User: The target is a KTSC domain-containing protein, possibly just one domain of it: MGTVLTVTFCKYNTSTRYLKIFYNNGLAELYHPVPEFIYNNLLRSHDKAAFVQKYLEYDLHFNKVSLRP

The starting nanobody is: QVQLQESGGGLVQTGGSLRLSCKASGRTSGIVVTAWSRQAPGKQREFVASINRSGSRTYYSGSVKGRFTVSRDNAKETVYLQMNDLKPEDSAVYYCAALVRERYGGYEDINEYWGRGTQVTVSS

The two are predicted to dock like this:
């Protein structure tokens, strides 16, 4: 069925600044090195998937690693 | 499993230089990022610098940018941190970490491996 991509959970490590993002379709992505204030803004966002796309991927160009299901 | 061993720490005068090494061994083919972090007494461990597998992308914290350089030699599975113009506030235990892509039961994950650290002391 058609799906809206949503973040199901995320994990963040402040000392390495890695951020794992897990989606409802089983995909996961890692962004690095995300500053903690960006992670806190992600937590506050209404649409986390849109936040990741706009700020982690396009505007700030953090290193991205995609994990296969 | 990946094992990491830091070396090159020591005592140095303000304004001096040191080069740290992080040697990776074990199942190293999955390493995607190697990072340096540091921890001074009474403080939380903080990010310093990182480098991706190819060496094409490097990142630095604001406090070290322009003074520290991260590089790698993939033939030796070693990442370096060249530290120039050292200041007393750079004194810390320096740790390397590897973010490693690993496959478990049909799924991939990124696992984090840490070295034991090497002490850097910058005297006034």
């Amino acid at each position: 069925m058609g799906t809206v991509l949503t973040v199901t959970f995320c994990k963040y490590n402040t000392s390495t600044r890695y951020l794992k993002i897990f989606y409802n379709n089983g995909l996961a992505e890692l962004y690095h090195p995300v500053p903690e204030f960006i992670y806190n803004n992600l937590l506050r966002s209404h649409d986390k998937a849109a936040f990741v796309q706009k700020y982690l991927e396009y505007d700030l160009h953090f290193n991205k690693v995609s994990l296969r299901p | 499993q990946v094992q990491l061993q830091e070396s090159g720490g020591g005592l140095v005068q303000t304004g001096g230089s040191l080069r740290l090494s992080c040697k990776a061994s074990g199942r190293t083919s999955g390493i995607v990022v190697t990072a340096w972090s540091r921890q001074a007494p009474g403080k939380q461990r903080e990010f310093v610098a990182s480098i991706n597998r190819s060496g094409s992308r490097t990142y630095y914290s604001g406090s070290v940018k322009g003074r520290f350089t991260v590089s790698r030699d993939n033939a030796k599975e070693t990442v370096y941190l060249q530290m120039n113009d050292l200041k007393p506030e750079d004194s810390a235990v320096y740790y390397c970490a590897a973010l490693v892509r690993e496959r478990y039961g049909g799924y991939e994950d990124i696992n984090e491996y840490w070295g034991r650290g090497t002490q850097v002391t910058v005297s006034s």

Where do they meet?

Reply: The site spans target strands, including Y18, K20, L30, H32, N63 and V65 to R68, and loops holding T14 to T16, P33 and P69. Numbering is sequential along each chain, not an antibody scheme. All structures and binding effects here are computed, not measured.

User: What does Y59R do in CDR2?

Reply: It is predicted to be deleterious. Y59 rests against target P33 and N63 and hydrogen-bonds to the N63 backbone. The arginine candidate has no reliable pose, perhaps because a flexible, charged chain replaces a flat ring poorly.

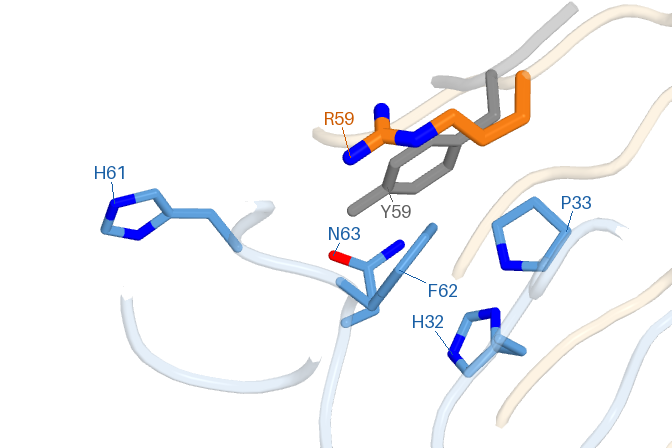
Y59R near target P33 and N63, with the old side chain gray, the new one orange and target residues blue. In every panel, a dashed line is a polar contact in that particular model; only those that persist from model to model count as bonds in the text.

User: And I110T+E112Y in CDR3?

Reply: This candidate ranks lower, and its placement is uncertain. I110 lies against target L30 and L67, while E112 hydrogen-bonds to target N13 and T16. Threonine offers less nonpolar surface and tyrosine replaces the carboxylate with a bulky ring, so either could be responsible.

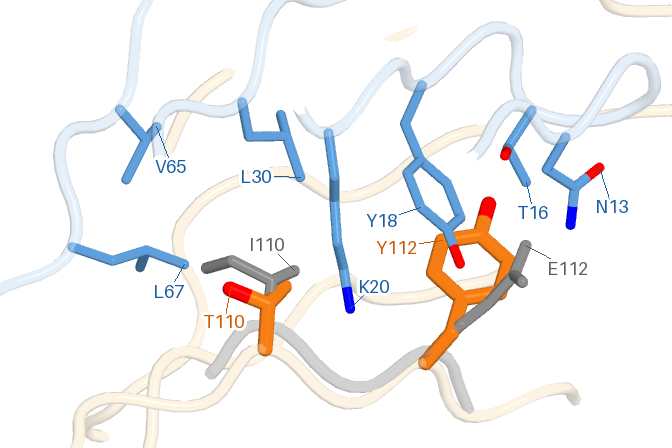
I110T+E112Y laid onto the earlier pose, near target N13, T16, L30 and L67.

User: What about E108R, also in CDR3?

Reply: The predicted effect is negative. E108 forms a salt bridge and backbone hydrogen bonds with target R68. No dependable pose emerges, and losing the acid beside that positive charge is a plausible cause.

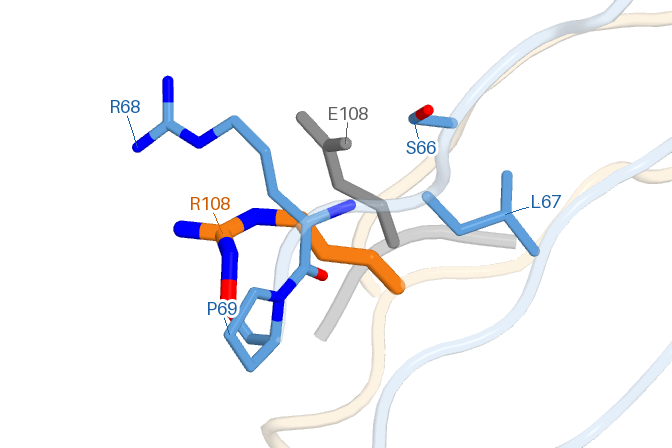
E108R beside target R68 and P69.

User: How does Y59R+L99N fare?

Reply: It is a poorer predicted binder, with no settled pose. Asparagine puts a polar group where CDR3's L99 meets the rings of target Y18 and H32. Y59R already ranks lower alone, so the effect of L99N is unclear.

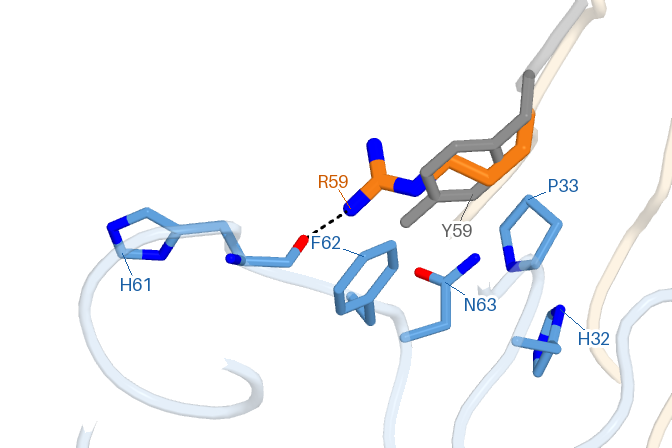
Y59R from this candidate, near target P33 and N63.

User: What happens with R57L+R101I+E112L?

Reply: That is a predicted loss. R57 in CDR2 only grazes the target, but R101 in CDR3 hydrogen-bonds to the target S66 backbone, and E112 to target N13 and T16. Nonpolar side chains cannot make such bonds, which may explain why the candidate is not clearly placed.

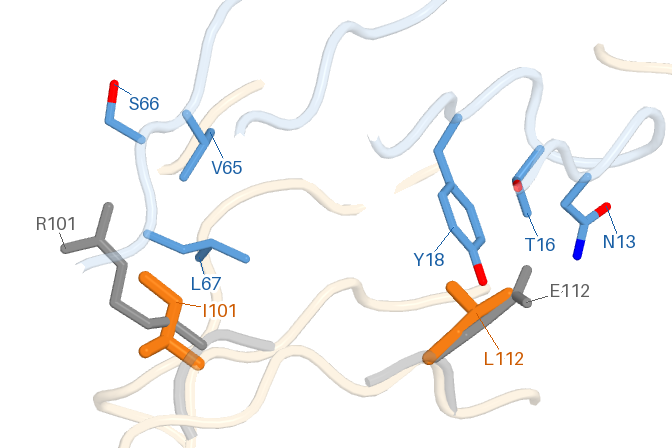
R101I+E112L laid onto the earlier pose, near target N13, T16 and S66.

User: And N52S+E108R+I110V?

Reply: It ranks lower, without a trustworthy pose. N52 in CDR2 has no lasting contact, and valine shortens the side chain facing target L30 and L67. E108R could account for the result by itself.

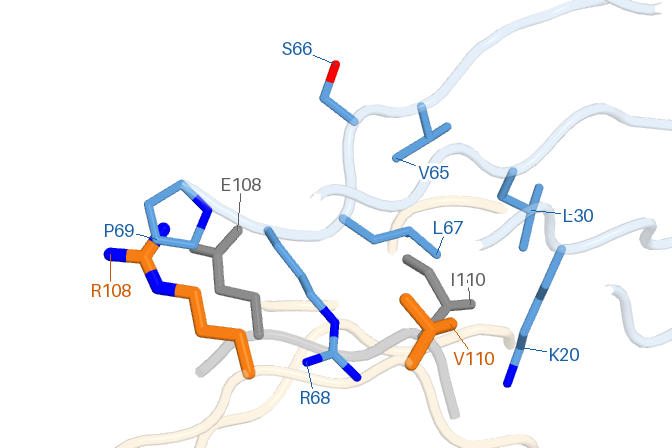
E108R+I110V near target L30, L67 and R68.

User: What about Y107F+E108T in CDR3?

Reply: The pair is predicted to be deleterious, and its pose is unresolved. Y107 only brushes target R68 and P69, whereas E108T removes the salt bridge to R68. That makes E108T the likelier cause, though neither change is isolated.

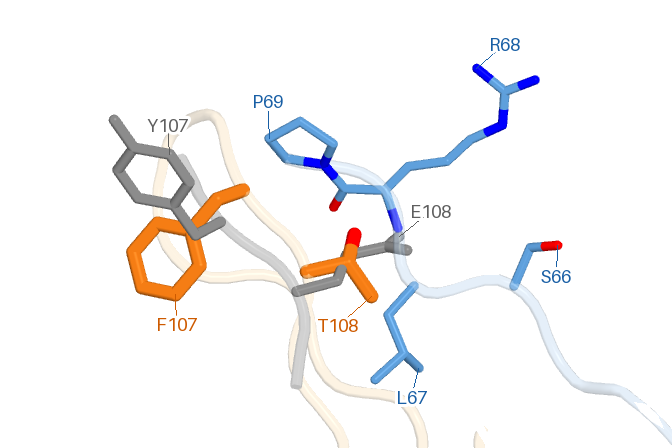
Y107F+E108T near target R68 and P69.

User: What does S50E do in CDR2?

Reply: Its predicted effect is negative, so the starting sequence remains the working design. S50 hardly reaches target H32 and P33. Glutamate is longer and charged, but with no reliable pose, the contacts do not explain the result.

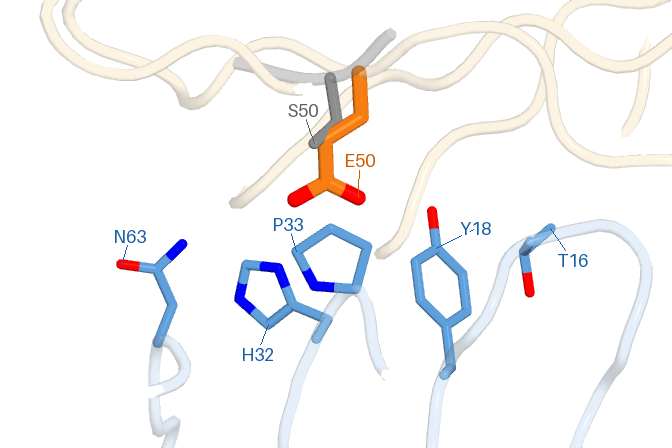
S50E near target H32 and P33.

User: And V33F+S50E+L99I?

Reply: This is a predicted gain and becomes the working design. In CDR1, V33 touches target H32, while the larger F33 also reaches Y18. E50 hydrogen-bonds to target H32 and leans on P33, and I99 meets target T16 and Y18 instead of Y18 and H32. R57 gains a hydrogen bond to target N63, while R101 loses its bond to S66.

Since S50E ranks lower alone, its effect may depend on its neighbours, or the other changes may outweigh it.

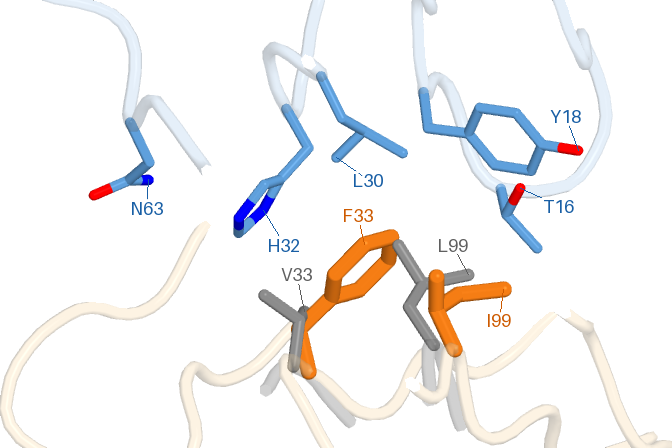
V33F+L99I near target T16, Y18 and H32.

User: From there, what about Y59D+R101N+G106L?

Reply: It is a large predicted loss, with no clear placement. R101 and G106 in CDR3 only skim the target, but aspartate removes the Y59 ring from target P33. As with Y59R, that may matter, and replacing glycine could also restrict the loop.

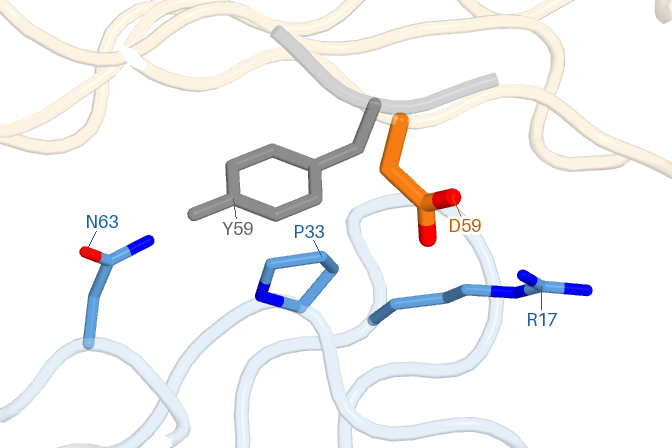
Y59D near target R17, P33 and N63.

User: How does Y107R fare?

Reply: It is predicted to be beneficial and joins the working design. Where tyrosine only brushes target R68 and P69, arginine settles against P69. Its long aliphatic stem may suit the proline ring, despite the positive charge nearby.

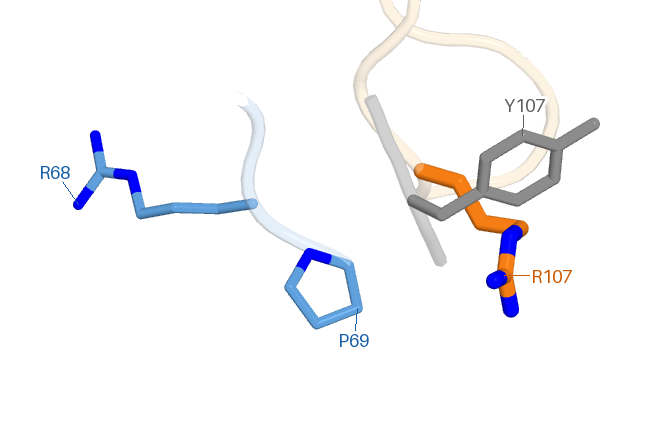
Y107R beside target R68 and P69.

User: And V32Y+R101Q?

Reply: This is a better predicted binder, and both changes carry forward. V32 in CDR1 now scarcely meets the target, whereas Y32 lies against target H32 and V65 and hydrogen-bonds to H32. Q101 stays marginal, like the arginine it replaces. Framework F47 gains backbone hydrogen bonds with target T14 and S15, while F33 loses contact with target Y18. The contacts point to tyrosine's ring and hydroxyl, but Y32 is not tested alone.

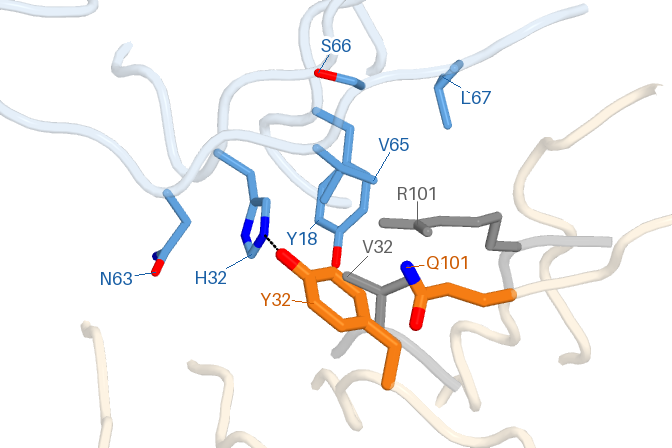
V32Y+R101Q near target H32, V65 and S66.

User: What happens with F33L+G106T+E108L?

Reply: It ranks far lower, and its pose is uncertain. Leucine removes the F33 ring from target H32. G106 and E108 now hydrogen-bond to target R68 through their backbones, so replacing them might disturb the loop's shape. The effects cannot be separated.

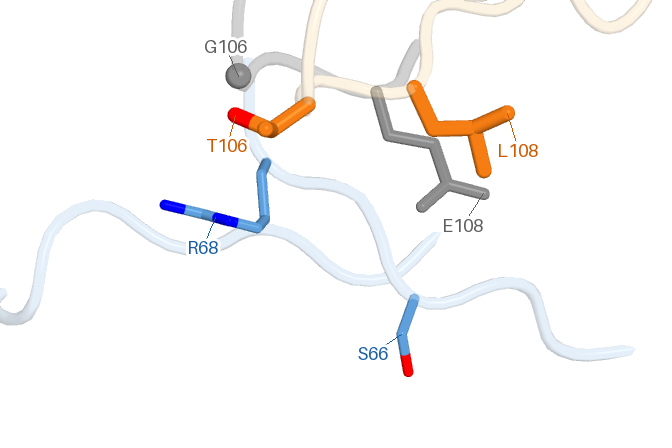
G106T+E108L laid onto the earlier pose, near target S66 and R68.

User: And I99V+D109L+E112M in CDR3?

Reply: The predicted effect is strongly negative, with no dependable pose. I99 touches target Y18, D109 forms a salt bridge with K20, and E112 hydrogen-bonds to N13. Shortening the first and making both acids nonpolar could weaken any of these contacts.

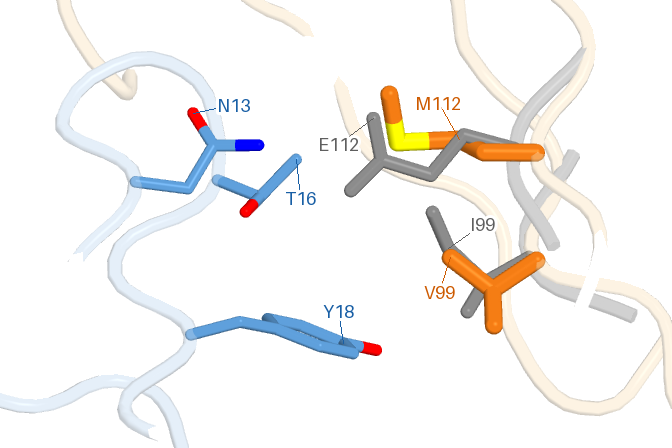
I99V+E112M laid onto the earlier pose, near target N13, T16 and Y18.

User: What about Y32M+R107W+E112T?

Reply: It is a much poorer predicted binder and is not reliably placed. Methionine lacks the ring and hydroxyl that meet target H32, tryptophan is bulkier beside target P69, and threonine may fall short of target N13. Any of these could contribute.

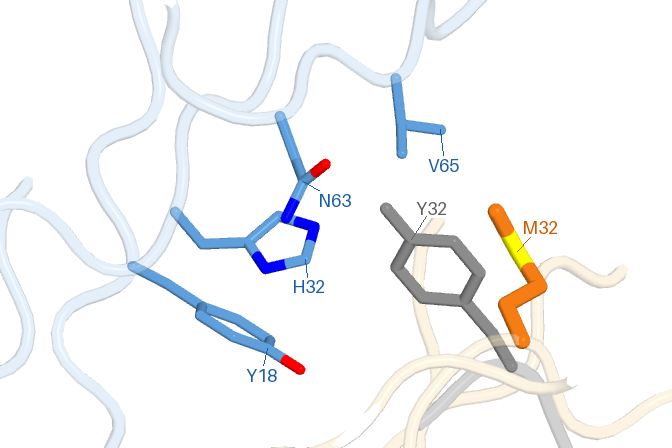
Y32M near target H32 and V65.

User: And Y32F+I110F?

Reply: That is a large predicted loss. F32 keeps target V65 but loses contact with H32, including the hydrogen bond. F110 reaches target V65 and L67 as well as L30, and E112 gains contact with target Y18. However, the backbone bonds from F47 to target T14 and S15 and from G106 to R68 disappear. The missing hydroxyl or the bulkier residue at 110 may shift the whole fit.

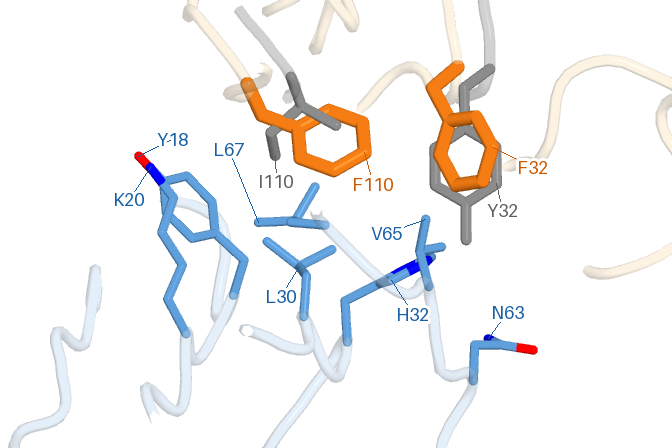
Y32F+I110F near target L30, H32, V65 and L67.

User: Which design is best overall?

Reply: The one carrying V32Y+V33F+S50E+L99I+R101Q+Y107R. It is a far better predicted binder than the start, with a moderately confident interface.

Its sequence is: QVQLQESGGGLVQTGGSLRLSCKASGRTSGIYFTAWSRQAPGKQREFVAEINRSGSRTYYSGSVKGRFTVSRDNAKETVYLQMNDLKPEDSAVYYCAAIVQERYGGREDINEYWGRGTQVTVSS

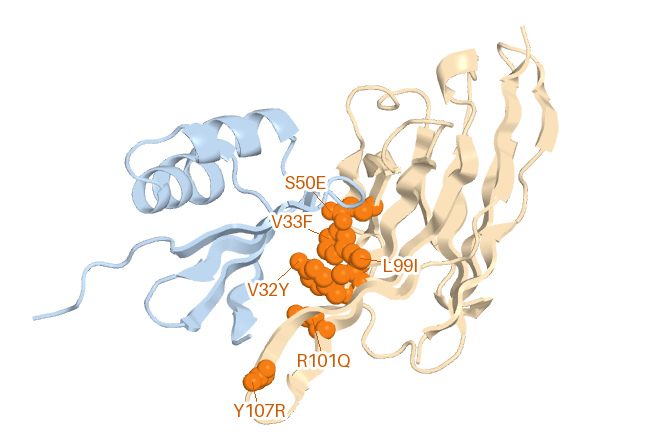
The whole final complex, with the target pale blue, the binder pale orange and the changed side chains as orange spheres.

User: What does this target want from a binder?

Reply: The predictions favor surrounding target H32 with aromatic Y32 and F33 and hydrogen bonds from Y32 and E50. They also favor a Y59 ring against target P33 and N63, aliphatic I99 and I110 against target Y18 and L30, and R107 along target P69. Acids at binder positions 108, 109 and 112 face target R68, K20 and N13, and G106 offers its backbone to R68. Framework S37, R45, F47 and W114 hold the target's T14 to T16 loop.

They disfavor arginine at 59 or 108 and S50E on its own. Replacing the CDR3 acids, resizing I110 or removing the Y32 hydroxyl also looks risky, though that evidence comes mostly from combined changes.